# Side-chain changes in a nanobody designed against a bile acid 7-alpha dehydratase

The target, a bile acid 7-alpha dehydratase from Actinomycetes, had the sequence: MDLAAIEDVRRLKYRYFRTLDLKLWDEFADTLAEDAVGRYGTHALGEPLVFEGRAAITEFMRANLGPAIVTVHIAHHPEITVDGDTATGSWAFEDTVIATEFGALIRGAGYYSDRYRRDADGNWRIVETGYRRIYESSQSLADTPSFALLSNMWATPTGQ

The starting nanobody had the sequence: EVQLVESGGGLVQAGGSLRLSCAASGFTFLVIAMTWYRQAPGKEREWVAAISNIGFKNYADSVKGRFTISRDNSKNTVYLQMNSLKPEDTAVYYCNVREADRYGNEYDYWGQGTQVTVSS

Modelled complex:
Amino acid sequence: MDLAAIEDVRRLKYRYFRTLDLKLWDEFADTLAEDAVGRYGTHALGEPLVFEGRAAITEFMRANLGPAIVTVHIAHHPEITVDGDTATGSWAFEDTVIATEFGALIRGAGYYSDRYRRDADGNWRIVETGYRRIYESSQSLADTPSFALLSNMWATPTGQ
Amino acid sequence: EVQLVESGGGLVQAGGSLRLSCAASGFTFLVIAMTWYRQAPGKEREWVAAISNIGFKNYADSVKGRFTISRDNSKNTVYLQMNSLKPEDTAVYYCNVREADRYGNEYDYWGQGTQVTVSS
Repeated sequence: MDLAAIEDVRRLKYRYFRTLDLKLWDEFADTLAEDAVGRYGTHALGEPLVFEGRAAITEFMRANLGPAIVTVHIAHHPEITVDGDTATGSWAFEDTVIATEFGALIRGAGYYSDRYRRDADGNWRIVETGYRRIYESSQSLADTPSFALLSNMWATPTGQ
Repeated sequence: EVQLVESGGGLVQAGGSLRLSCAASGFTFLVIAMTWYRQAPGKEREWVAAISNIGFKNYADSVKGRFTISRDNSKNTVYLQMNSLKPEDTAVYYCNVREADRYGNEYDYWGQGTQVTVSS
């Protein structure tokens, strides 16, 4: 069991979610191998979306996760198997998405199934990532007028 | 009762632009997605672009960079801006709306379609 590699893979996945949530697109892209494949099972858009390449994955996220979309992704209890310079990981995850312009709160949870590779520079990167949700729910903010978003790091100050 | 009214189709020369609209009303449950499909004569209906209830967008490879889907939150209206049109874009374009209820049941509704014809 290579505990150092397991820890490196854990930190890689944490960095993937942190940079996604904080919209740090250069750092987010660096968690992915150039040839990475992303399989995203978003129920709202129908069949799982498949993106081939770091650039395609990053552009999809950047284009859709602007300031009006607040996300937090939490990864849990990974099961990681390392074989030399390759690894696989299974992760429970939960997410919260608040769409401030569209007026929706999304909650969901599921499992990621990932593959990783250690590059020649010694860094681990995601080669394949995909998830299946156990559930996904959406709540209209227009239908819940007692909901108040008291803090939003992406809010633009209004000086009107 | 859910009603979908598409408009904006027509005849246009290659390289031109059209903007399709789909006005939607009468929802009972949560609208989770609005989608454009198209069907050319003798071909199967194909998915073109979708926008979710939080504004996430995706496009078929054949239209990426030329078509833009958008939604007006105040009017329950979805748009498809079609630029750099090609003869192969000729089809009837259909609007689809998907609703979901609190128990996870989903309901799909289809418009009547609007014809787009691109001549060379």

The site included a target loop running from His43 to Glu47, a helix bearing Phe60 and Asn64, and a hydrophobic patch formed by Ala99, Phe102 and Ile106, with Ser138 nearby. All structures and binding outcomes were computed, and none was measured. Residues are numbered sequentially along each chain, and each step was compared with the best design so far, called the reference.

## Step 1: T28K/N58A

The T28K/N58A variant's predicted engagement with the target intensified, and it became the reference. Binder position 28, in CDR1, made no lasting contact as threonine or lysine. In CDR2, Ala58 lay against target Leu49, as Asn58 had. Removing a polar amide from beside a leucine may have helped, although neither change was tested alone.

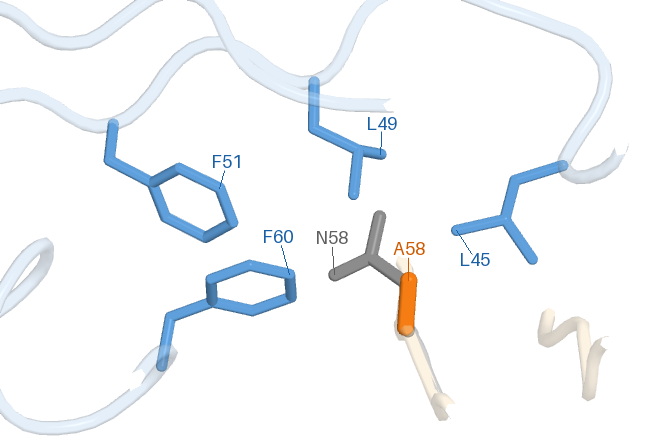
N58A near target Leu49 and Phe60, with the old side chain gray, the new one orange and target residues blue. Only one of the repeated predictions is pictured each time, with dashes for its possible hydrogen bonds; some don't hold up in repeat predictions, and the text doesn't count them.

## Step 2: A33V/I54L

Edited by A33V/I54L, the binder was predicted to bind far less strongly. In CDR1, Val33 pressed against target Ala44, which Ala33 had only grazed. In CDR2, Leu54 kept target Ile106 but exchanged Ala99 for Val97. The pose shifted, suggesting that one or both new shapes fitted poorly.

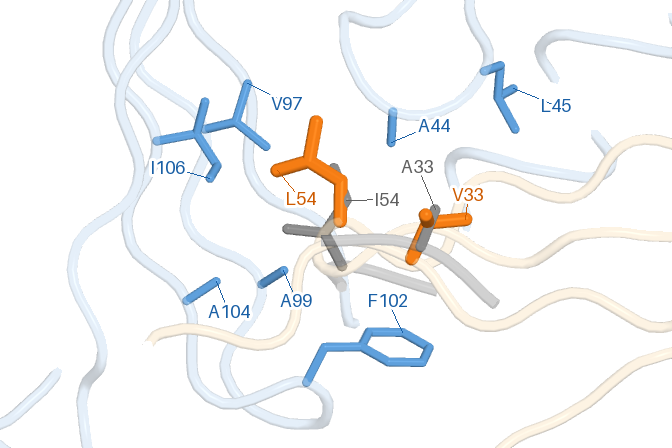
A33V/I54L with target Ala44, Val97, Ala99 and Ile106.

## Step 3: L30S/A58K

L30S/A58K greatly hindered predicted binding. The nanobody adopted a different pose, in which its Ser30 brushed target Glu59 and Ala63, whereas Leu30 had rested on Ser138. Binder Lys58 left target Leu49 for Glu101 and Phe102, hydrogen-bonding to the Glu101 backbone. A long, charged side chain may have been unsuited to the original hydrophobic contact.

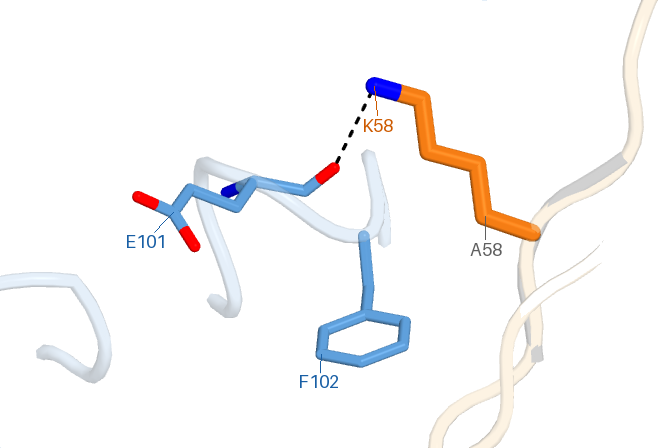
A58K with target Glu101 and Phe102, the old binder laid onto the new pose.

## Step 4: Y103L

When the binder took on Y103L, its modelled engagement was impaired. Neither tyrosine nor leucine at this CDR3 position made steady contact with the target, so the contacts did not explain the loss.

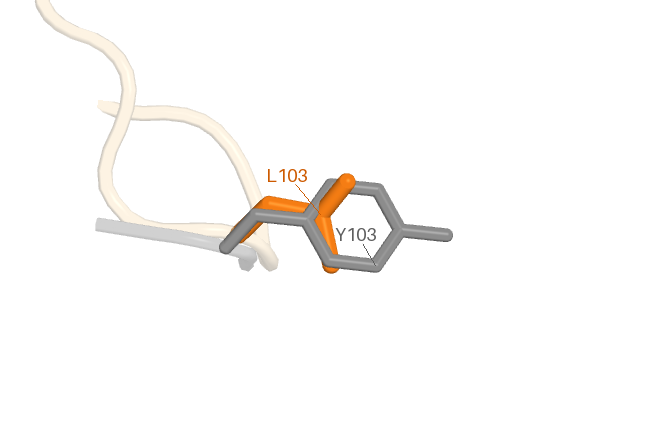
Y103L, with no target residue close enough to be drawn.

## Step 5: A33G

The predicted affinity conferred by A33G exceeded that of the reference, and the change was kept. Binder Gly33, like alanine, only skimmed target Ala44, but other contacts changed. Binder Ile32 gained target His43, Ala50 gained Leu45, and framework Trp47 hydrogen-bonded to the Leu45 backbone, while Leu30 lost Ser138. Removing the methyl group probably let the target loop settle more closely against the nanobody.

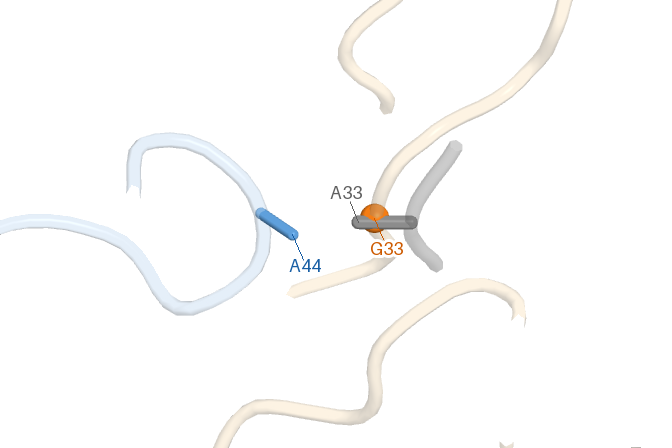
A33G beside target Ala44.

## Step 6: Y103L

On the new reference, Y103L rendered the modelled binder no more or less sticky, and it was not kept. Binder position 103 again had no steady partner. The earlier penalty therefore seemed to depend on the background, or to reflect variation in the prediction.

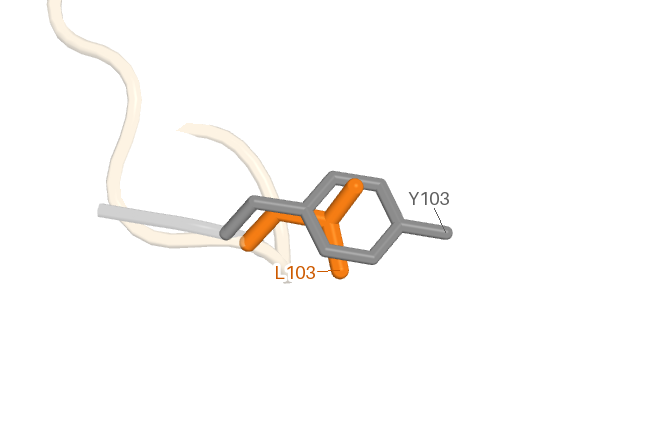
Y103L, with no target residue near enough to show.

## Step 7: I51Y/R98L

The I51Y/R98L variant's predicted engagement faded. In CDR2, Ile51 had lightly touched target Ala44 and Leu45, whereas Tyr51 reached Phe102. In CDR3, Leu98 stayed against target His43 but could not reproduce the arginine's hydrogen bond to its backbone. Binder Ile32 also lost target Ala44. Either change could have loosened the hold on the loop.

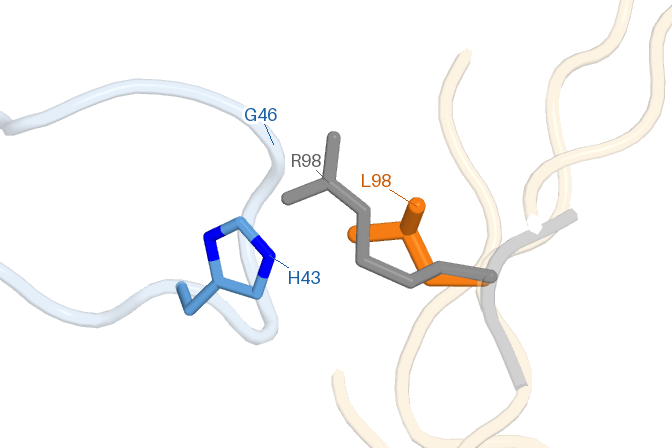
R98L with target His43 and Gly46.

## Step 8: I54H/R98I

With I54H/R98I, the binder was expected to bind about as strongly, and the reference stood. Binder His54 retained target Ile106 but lost Ala99, while Ile98 touched His43 without the hydrogen bond. Binder Leu30 regained target Ser138, and Ile32 lost His43. The arginine's bond thus appeared dispensable here, which cast some suspicion on Tyr51 in the preceding step.

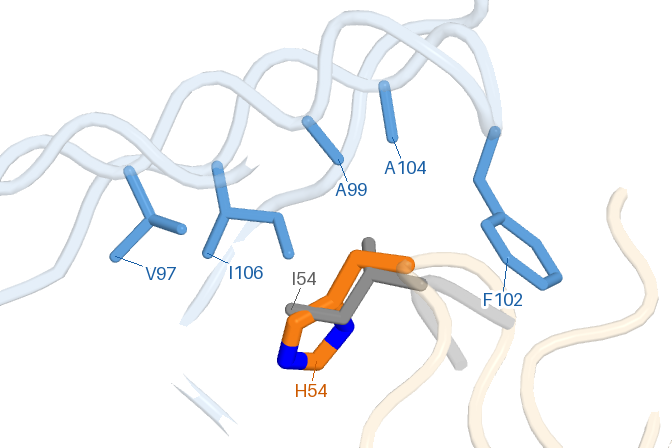
I54H among target Val97, Ala99, Phe102 and Ile106.

## Step 9: G33T/G55A

G33T/G55A hindered predicted binding. Binder Thr33 met target Ala44 and Leu45 and hydrogen-bonded to the Ala44 backbone. In CDR2, Ala55 leaned on target Phe102, where glycine had only brushed that ring and Asn64. However, binder Ile32 lost target His43 and Ala44, and Trp47 lost its bond to Leu45. The threonine plausibly won its own contacts by displacing those around it.

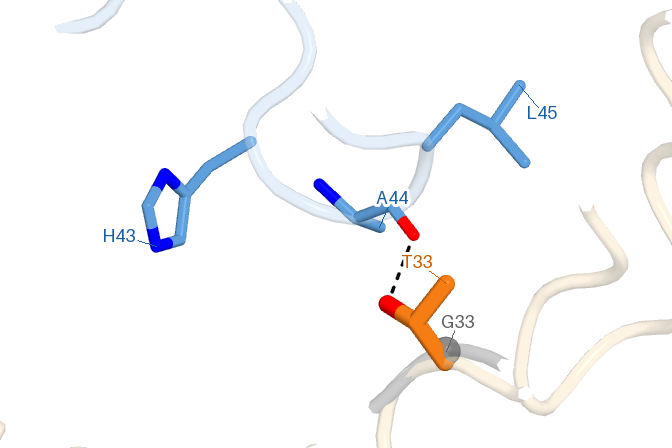
G33T with target His43, Ala44 and Leu45.

## Step 10: F56V/E106L

Once the binder took on F56V/E106L, its modelled engagement was enhanced, and both changes were carried forward. In CDR2, Phe56 had spanned target Asn64, Leu65 and Ile69, whereas the smaller Val56 sat against Phe60 and Asn64. In CDR3, Leu106 kept contact with target His43 but gave up the glutamate's hydrogen bond. A nonpolar neighbor may have served this histidine at a lower desolvation cost, although the two effects were not separated.

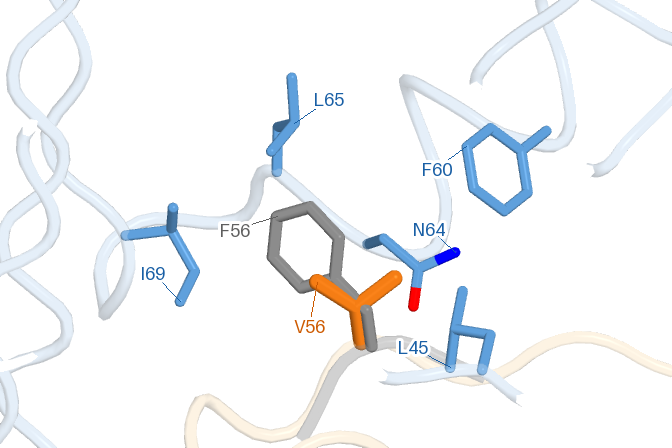
F56V with target Phe60, Asn64, Leu65 and Ile69.

## Step 11: N53L/V56F

The predicted affinity conferred by N53L/V56F roughly equalled that of the reference, which was retained. In CDR2, Leu53 traded the asparagine's hydrogen bond to target Ser138 for glancing contacts with Ala44, Phe102, Ile106 and Ser138. Binder Phe56 recovered its earlier partners, and Ser52 gained target Leu45. Unless these effects cancelled, neither the bond nor Val56 was essential, hinting that Leu106 had contributed to the preceding gain.

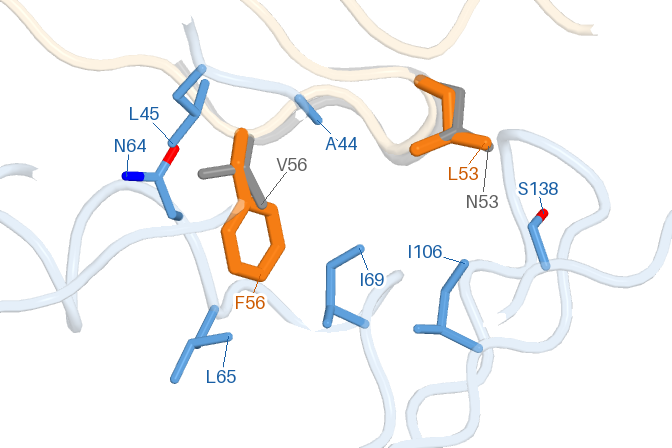
N53L/V56F with target Asn64, Leu65, Ile69 and Ser138.

## Step 12: A58Y

A58Y rendered the modelled binder less sticky toward the target. Binder Tyr58 extended the alanine's contact with target Leu49 to Thr42 and Phe60, while Trp47 gained side-chain contact with Leu45 and Arg71 with Phe102. Yet binder Trp47 lost its backbone hydrogen bond and its contact with target Glu47, and Ile32 lost Ala44. The ring was apparently too bulky to preserve the loop's fit.

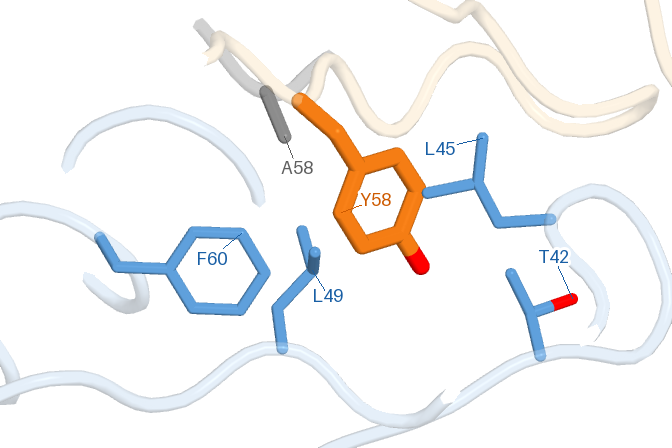
A58Y with target Thr42, Leu49 and Phe60.

## Step 13: I32Y/G55N

The I32Y/G55N variant's predicted engagement faded sharply. Binder Ile32 had covered target His43 and Ala44, but Tyr32 found no stable partner. Binder Asn55 met target Phe102, which framework Asn73 lost. New contacts from binder Val31 to target Ser138 and Ser140, and from Ile54 to Ile69, did not compensate. Losing the aliphatic contact with the loop may have been especially costly.

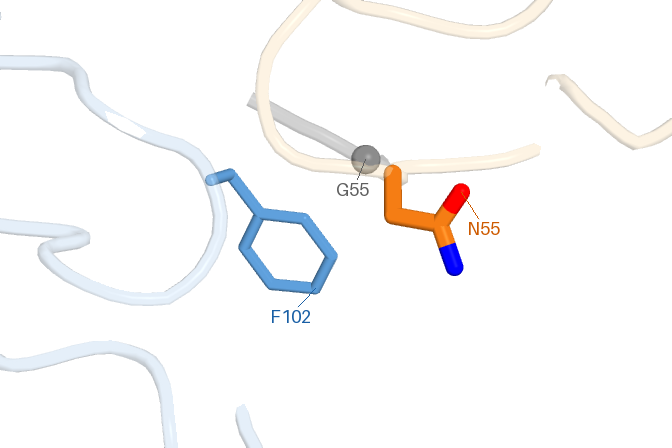
G55N beside target Phe102.

## Step 14: N53Y/V56K

Edited by N53Y/V56K, the binder was predicted to bind less strongly. Binder Tyr53 lay on target Ile106 and Ser138 without the asparagine's hydrogen bond, and Lys56 added Leu45 to the valine's partners. Target Phe102 passed from binder Asn73 to Ile54. Because leucine had been tolerated at position 53, the ring's bulk or the lysine's charge near hydrophobic residues seemed likelier causes than the missing bond.

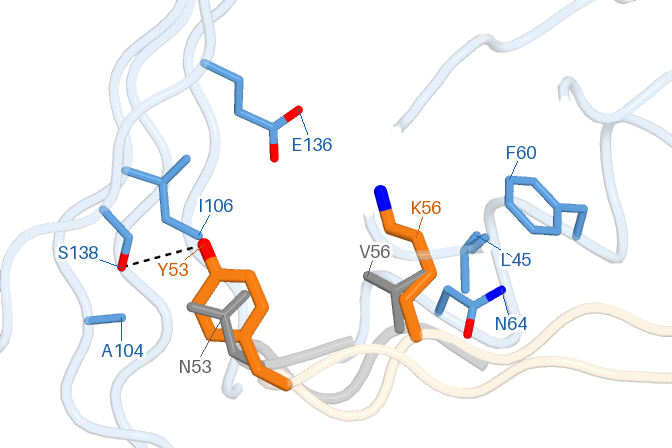
N53Y/V56K with target Leu45, Phe60, Asn64, Ile106 and Ser138.

## Step 15: S52G/G55R

S52G/G55R hindered predicted binding. Binder Gly52 grazed target Ala44 and Leu45 much as serine had. Binder Arg55 settled against target Phe102, and Asn73 again lost that contact. A side chain at position 55 may have competed with the framework for the ring, although added flexibility from Gly52 could also have mattered.

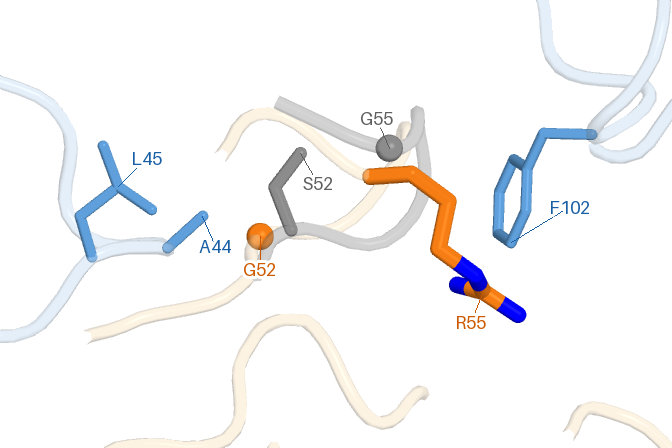
S52G/G55R with target Ala44, Leu45 and Phe102.

## Step 16: G33I/T35M

When the binder took on G33I/T35M, its modelled engagement was impaired. In CDR1, Ile33 pressed on target Ala44 and Leu45, while Met35 lost the threonine's faint contacts with Leu45 and Gly46. Binder Arg71 gained target Phe102, and Arg98 bonded to the Ala44 backbone. However, binder Ile32 lost target His43, and Trp47 lost Glu47 and its bond to Leu45. The resemblance to the Thr33 variant suggested crowding at position 33.

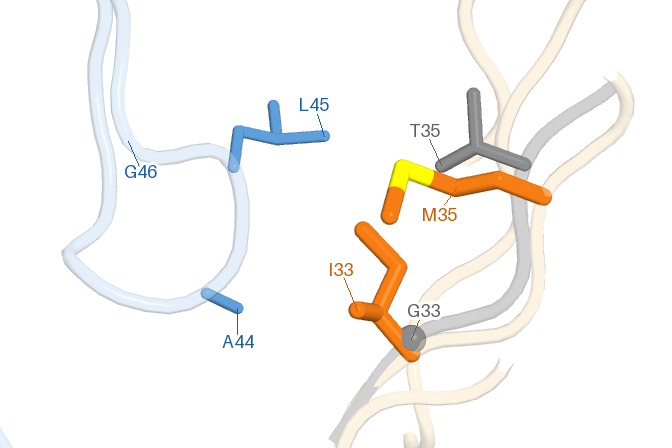
G33I/T35M with target Ala44, Leu45 and Gly46.

## The final design: T28K/A33G/F56V/N58A/E106L

The reference established in step 10 was the best overall. It was predicted to bind far better than the starting nanobody, with a confidently modelled interface.

Its sequence was: EVQLVESGGGLVQAGGSLRLSCAASGFKFLVIGMTWYRQAPGKEREWVAAISNIGVKAYADSVKGRFTISRDNSKNTVYLQMNSLKPEDTAVYYCNVREADRYGNLYDYWGQGTQVTVSS

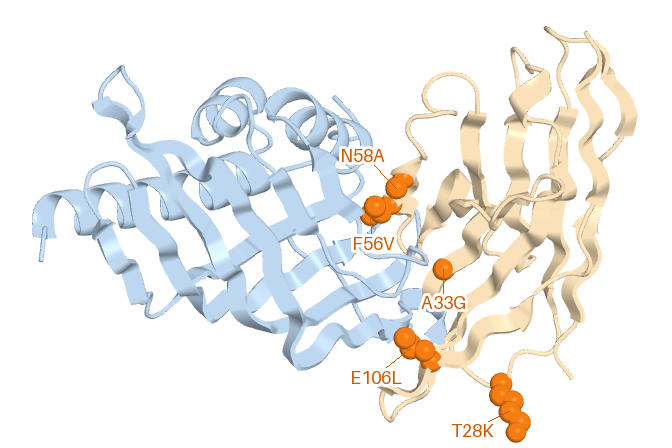
The final complex, with the target pale blue, the binder pale orange and side chains that differ from the start as orange spheres.

## What the predictions favored

The predictions favored a close fit around the target's His43–Glu47 loop. Binder Ile32 supplied an aliphatic surface for His43 and Ala44, Trp47 bonded to the Leu45 backbone, and Ala50 touched the Leu45 side chain. Binder Leu106 and Arg98 also met target His43, although the arginine appeared replaceable. Small residues seemed to permit this fit, with glycine preferred at binder position 33 and alanine at 58, facing target Leu49.

Elsewhere, the models favored a hydrophobic residue, valine or phenylalanine, at binder position 56 against the target helix, where the Lys57 backbone bonded to Asn64. Binder Ile54 covered target Ala99 and Ile106, Asn73 met Phe102, and Leu30 and Asn53 met Ser138, though some substitution at 53 and 54 was tolerated.

The predictions argued against branched residues at binder position 33, large ones at 58 and any side chain at 55. Tyrosine at 32, 51 or 53 and lysine at 56 also accompanied losses. Of these unfavorable changes, only A58Y was tested alone, but the pattern recurred: larger side chains often gained contacts of their own while disturbing the surrounding fit.